User: Which surface of this Methanobrevibacter sensor histidine kinase does my 89-residue minibinder cover?

Target: MSNDELVPLTLIINELVINTLKYAFAGFSKDYSKNIGLTATRKDDCAEFHYFDNGTGLASNFDPEKSTGLGWVIIRSLVSQLNGSYEVYSDNGMHFKIRFPLSD

Starting binder: NKFILKKKSQIKGNIVNAELIAEDDDKGIIRFNIKNKKMTIEEVKEILKLVLDIAADLFKFVLGIKDEEELKLIEKIKKALDKEIDKIN

Model: It covers an exposed strand edge and the helix beside it. The binder's third strand pairs backbone to backbone with the target from K34 to R42, while its two helices rest on a largely hydrophobic face that includes target L6, I13, V17, L21 and F49. These structures and the effect of every swap are computed, not measured.

User: What does L48F, written L48->F, do together with L63->E?

Model: With L48->F/L63->E, predicted binding is much weaker. In the binder's first helix, L48 sits on target V17 and I18, and L63 on target M1 and F49. The variant cannot be placed reliably, so its contacts are unknown. Either a bulky ring or a charge among nonpolar neighbours could be responsible. The start remains the working design, which changes only when a step improves on it.

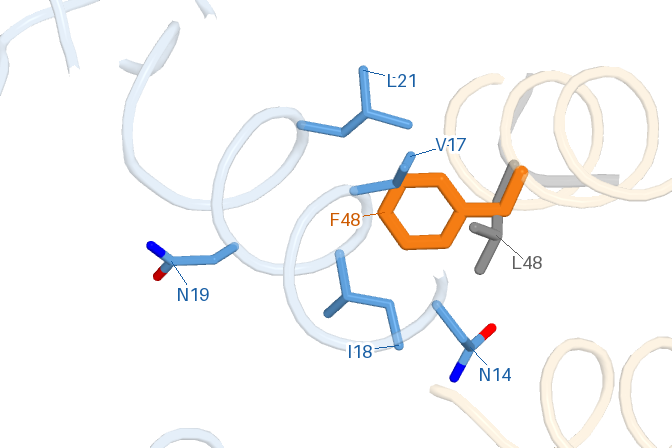
L48->F laid onto the earlier pose near target V17, I18 and L21, with the old side chain gray, the new one orange and target residues blue. The close-ups each come from a single predicted structure, whose polar contacts are dashed; a bond that most other predictions lack is treated as absent in the text.

User: And L52->M, in the same helix?

Model: Predicted binding is stronger, so M52 enters the working design. Leucine touches target I13 and N14; methionine keeps both and reaches T10 too. Its longer, flexible chain probably follows the target helix better. Binder L63 and N89 also gain backbone hydrogen bonds, to target R42 and K22 respectively.

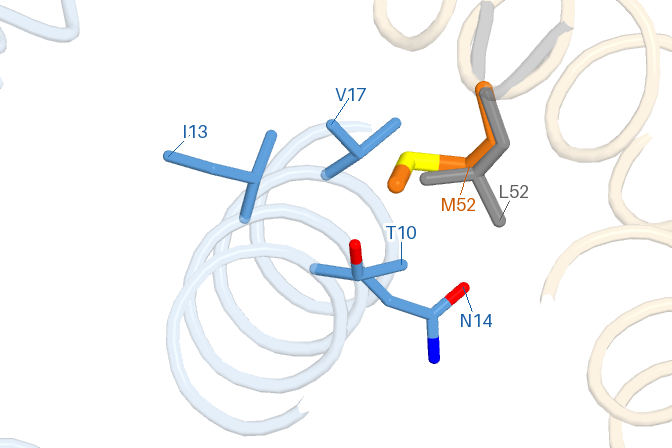
L52->M beside target T10, I13, N14 and V17.

User: What comes of V44->I?

Model: This step strengthens predicted binding and is kept. Early in the binder's first helix, valine meets target L21, whereas isoleucine meets both L21 and K22. The extra carbon plausibly covers some of the lysine's nonpolar stem.

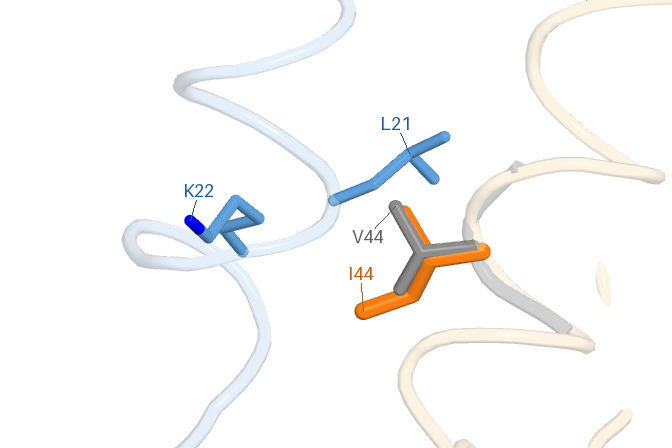
V44->I with target L21 and K22.

User: How about N33->Q/L63->Y?

Model: The pair gives weaker predicted binding and is dropped. On the binder's pairing strand, N33 hydrogen-bonds to target S33 and N35, while glutamine retains only S33. Binder L63 contacts target M1, R42 and L102; tyrosine leaves L102 but spreads onto L9, A40 and A47 and bonds to the E48 backbone. Meanwhile, binder F59 loses target T10. A wider reach need not mean a better fit, though neither swap can be blamed alone.

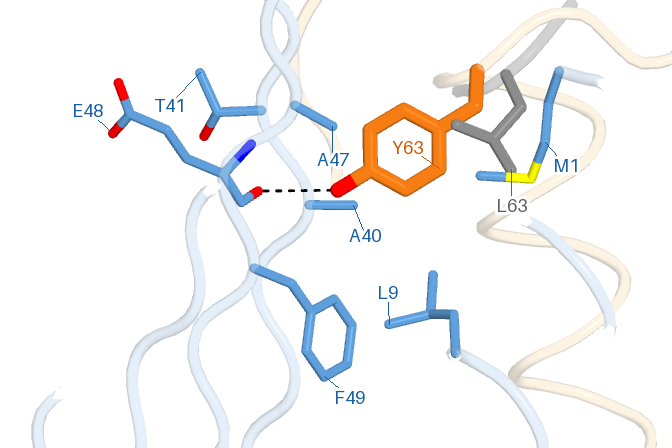
L63->Y among target M1, L9, A40, A47 and E48.

User: What happens with V51->L?

Model: Binding is predicted to be weaker, so valine stays. Both side chains lean from the binder's first helix onto target V17, and binder N33 even gains a bond to the backbone of target K34. The contacts don't explain the decline.

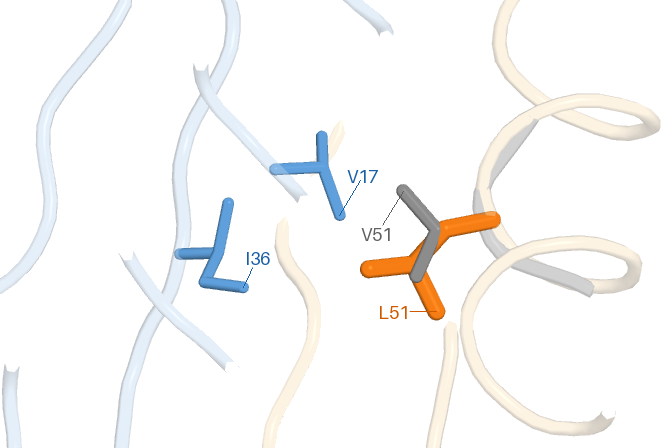
V51->L near target V17 and I36.

User: And I30->P/N33->Y, both on the pairing strand?

Model: Predicted binding becomes far weaker, and neither is kept. Binder I30 normally shares a backbone hydrogen bond with target L38, and N33 bonds to target S33 and N35. No dependable arrangement emerges for the variant. Proline lacks a backbone NH and suits strands poorly, making it a likely culprit, but the tyrosine may contribute.

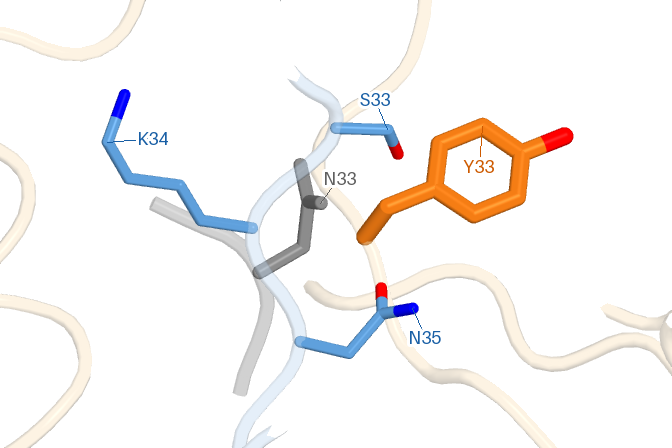
N33->Y with target S33, K34 and N35.

User: What does N36->F/E70->P do?

Model: It weakens predicted binding sharply and is discarded. N36, in the loop after the binder's pairing strand, hydrogen-bonds to target K34; phenylalanine only rests against it. Binder position 70, in the second helix, has no lasting target contact either way. Along the strand, binder D26 loses target R42, and F32 stops packing against target I36. This step cannot separate the two swaps.

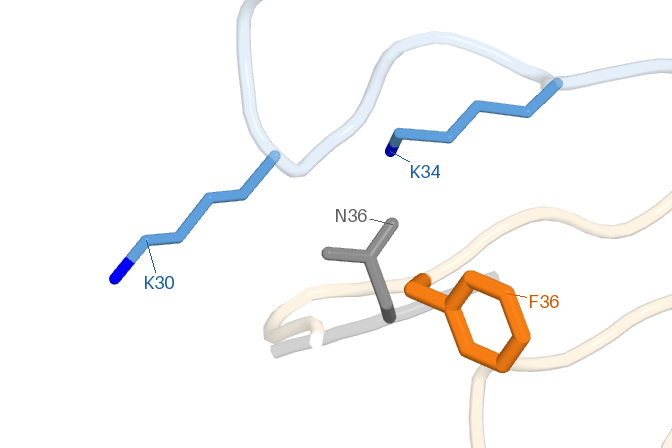
N36->F near target K30 and K34.

User: How does I85->T fare?

Model: Predicted binding is much weaker, so I85 remains. From the binder's second helix, it only grazes target N14, and threonine makes no consistent contact. Binder L63 also moves from target M1 to L6. Such small changes hardly explain the loss; perhaps isoleucine supports the binder's own fold in a way that a smaller, polar residue cannot.

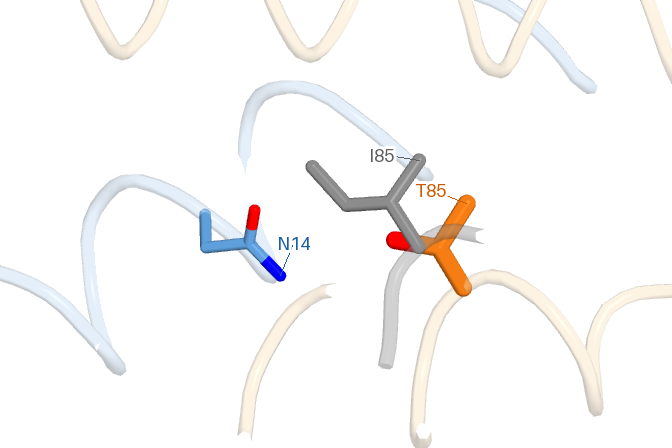
I85->T beside target N14.

User: And L73->F, earlier in that helix?

Model: The swap makes predicted binding far weaker and is set aside. Leucine lies against target N3, whereas phenylalanine lies against L6. Binder F59, I74 and I77 already gather around that target leucine, so the ring may crowd an occupied spot.

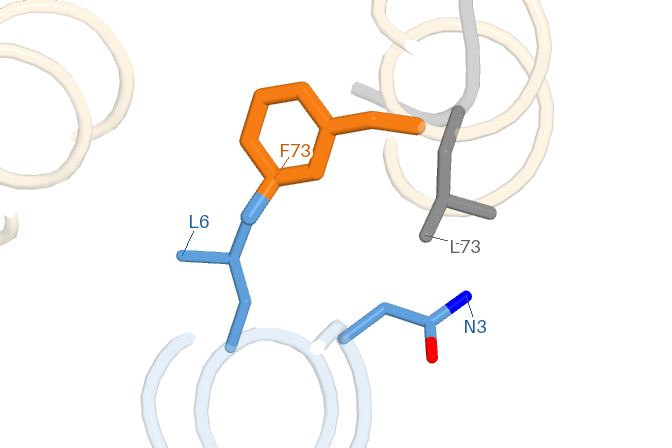
L73->F with target N3 and L6.

User: What about I47->F?

Model: Much weaker binding is predicted, and the working design keeps isoleucine. In the binder's first helix, I47 touches target L21. The ring extends to V17 and I36 as well, but its neighbours lose out: binder V51 leaves target V17, I44 leaves target K22, and N36 loses its hydrogen bond to target K34. The added bulk seems to disturb a closely fitted patch.

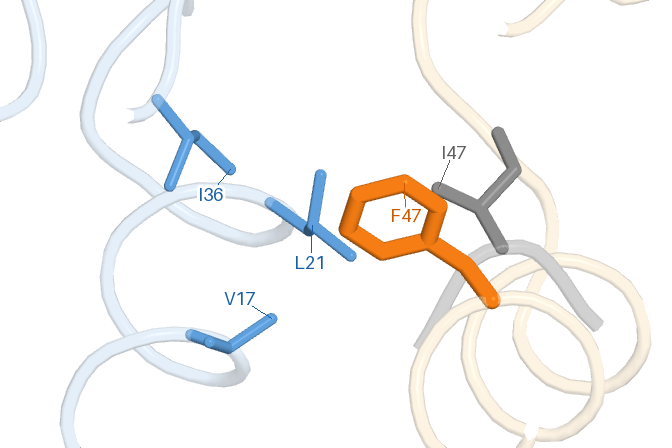
I47->F among target V17, L21 and I36.

User: What is the result of I30->L/V62->I?

Model: Predicted binding is stronger, and both swaps join the working design. Binder position 30 keeps its backbone bond to target L38. Near the end of the first helix, V62 touches target A40 and T41; isoleucine touches A40 and F49 and adds a backbone hydrogen bond to R42. Binder L58 also reaches target F49, and L63 trades target M1 for E5 and L6. Fuller packing around F49 is a plausible cause, although neither swap is tested alone.

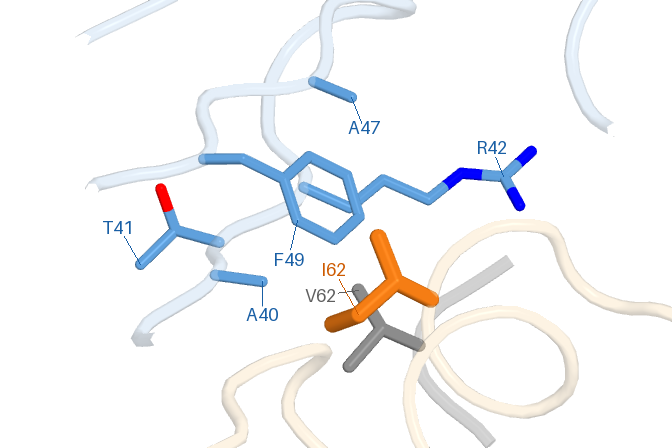
V62->I with target A40, T41, R42 and F49.

User: And I29->V/L73->K?

Model: Predicted binding is essentially unchanged, so the working design stands. On the binder's strand, I29 rests on target T39, while valine merely brushes L38 and T39. Lysine at binder position 73 likewise only skims target N3. Those contacts appear dispensable, which suggests that the earlier F73 suffers from its ring more than from leaving N3.

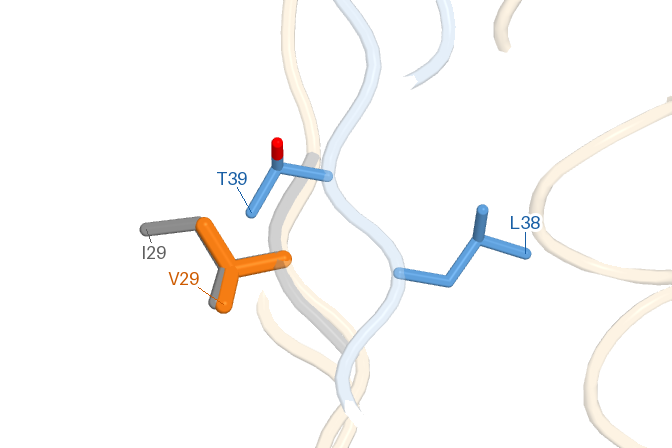
I29->V beside target L38 and T39.

User: What does N36->F do by itself?

Model: Alone, it leaves predicted binding far weaker and is rejected. Phenylalanine touches target F25 and K34 and makes a backbone bond to K34, but it cannot hydrogen-bond through its side chain as asparagine can. That polar group, or the loop shape asparagine allows, seems important. A large loss evidently does not require E70->P.

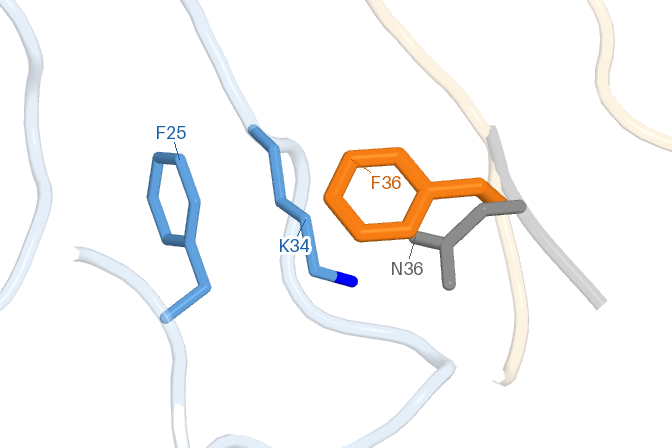
N36->F with target F25 and K34.

User: How about L58->V?

Model: Predicted binding weakens greatly, so leucine is retained. From the binder's first helix, L58 spans target L38, A40 and F49; valine misses L38. The binder also slips along the target strand: its D26 pairs with A40 instead of R42, and its G28 with L38. Leucine's reach may help hold the strands in register.

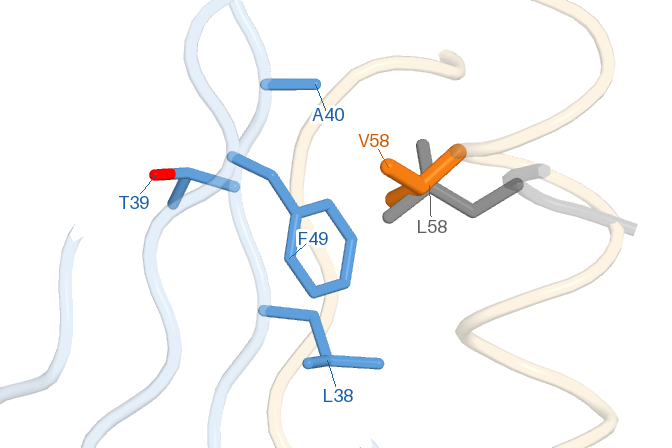
L58->V near target L38, T39, A40 and F49.

User: And D26->N/R31->W, on the pairing strand?

Model: There is little difference in predicted binding, and neither is adopted. Binder N26 meets target R42 just as aspartate does, suggesting that the negative charge is not essential. Binder R31 scarcely reaches target I36, while tryptophan covers N35, G37 and F52. Losses elsewhere, including the bond from binder L63 to target R42, may offset that new packing.

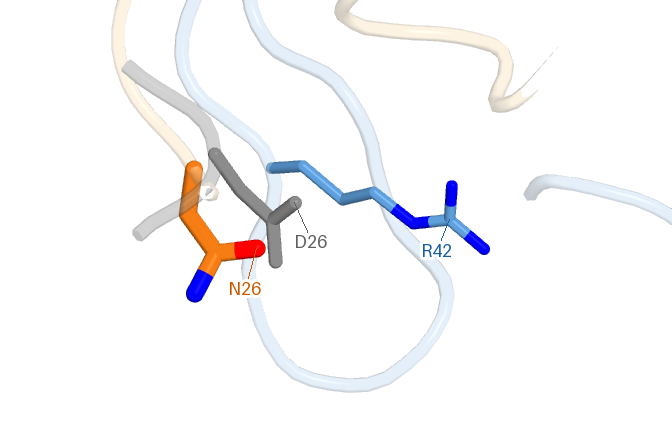
D26->N beside target R42.

User: What follows from L30->F?

Model: Far weaker predicted binding, so L30 stays. Phenylalanine preserves the backbone bond to target L38 and adds packing there, but binder I29 loses target T39, and N36 loses target K34. The starting isoleucine also touches L38, so the likely trouble is the ring's size straining the strand pairing.

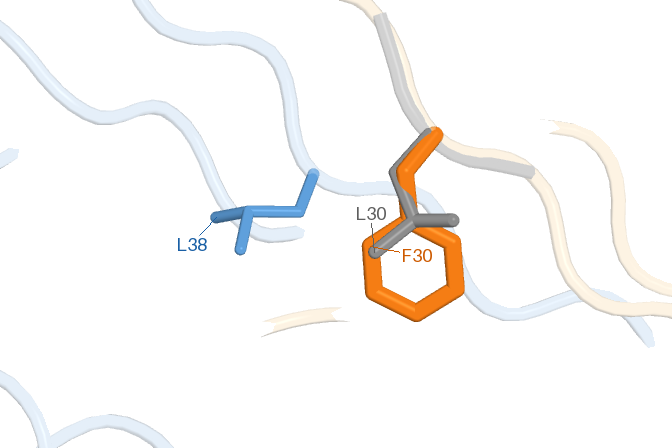
L30->F with target L38.

User: And R31->F/I65->N?

Model: Predicted binding comes out weaker, and the pair is left out. Binder F31 gains target N35 and F52, much as tryptophan does. I65, in the loop between the binder's helices, covers target S2 and L6, whereas asparagine finds no stable partner. Binder K27 and L58 also lose target T41 and F49 respectively. Removing hydrophobic cover from L6 is a reasonable suspect, but it is not isolated.

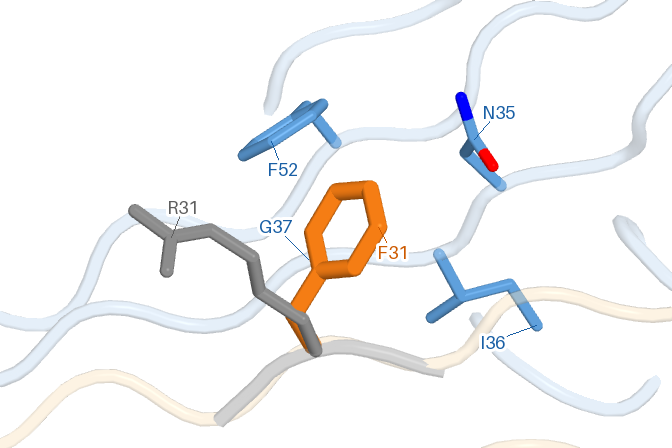
R31->F near target N35, I36, G37 and F52.

User: Where does that leave the working design?

Model: The best design carries I30->L/V44->I/L52->M/V62->I. Its predicted binding is far stronger than the start's, and its interface is modelled with confidence.

Final binder: NKFILKKKSQIKGNIVNAELIAEDDDKGILRFNIKNKKMTIEEIKEILKLVMDIAADLFKFILGIKDEEELKLIEKIKKALDKEIDKIN

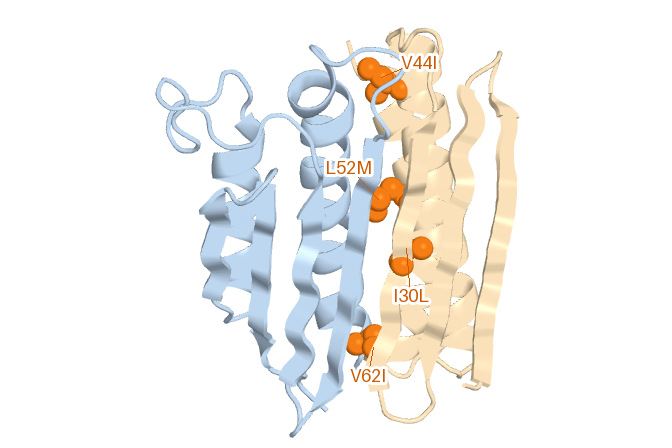
The whole final complex, with the target pale blue, the binder pale orange and side chains that differ from the start as orange spheres.

User: What does this target want from a binder?

Model: The predictions favor a strand paired in register, with binder positions 26, 28, 30, 32 and 34 bonding to the target backbone from R42 to K34. They favor asparagine at binder position 36 and possibly at 33, which changes only alongside other swaps.

On the binder's helices, they favor closely sized hydrophobic side chains: isoleucine at 44 and 47 against target L21, valine at 51 against V17, and methionine at 52 across T10, I13 and N14. Binder L58, F59 and I62 surround target F49, while L63 and I65 cover target L6. Binder I85 is worth keeping despite its faint contact.

They disfavor phenylalanine at binder positions 30, 36, 47 and 73, lengthening 51 and shortening 58. Proline in the strand and polar residues at 63 or 65 look risky, though that evidence comes from paired swaps. The predicted gains come from modest reshaping of residues that are already hydrophobic.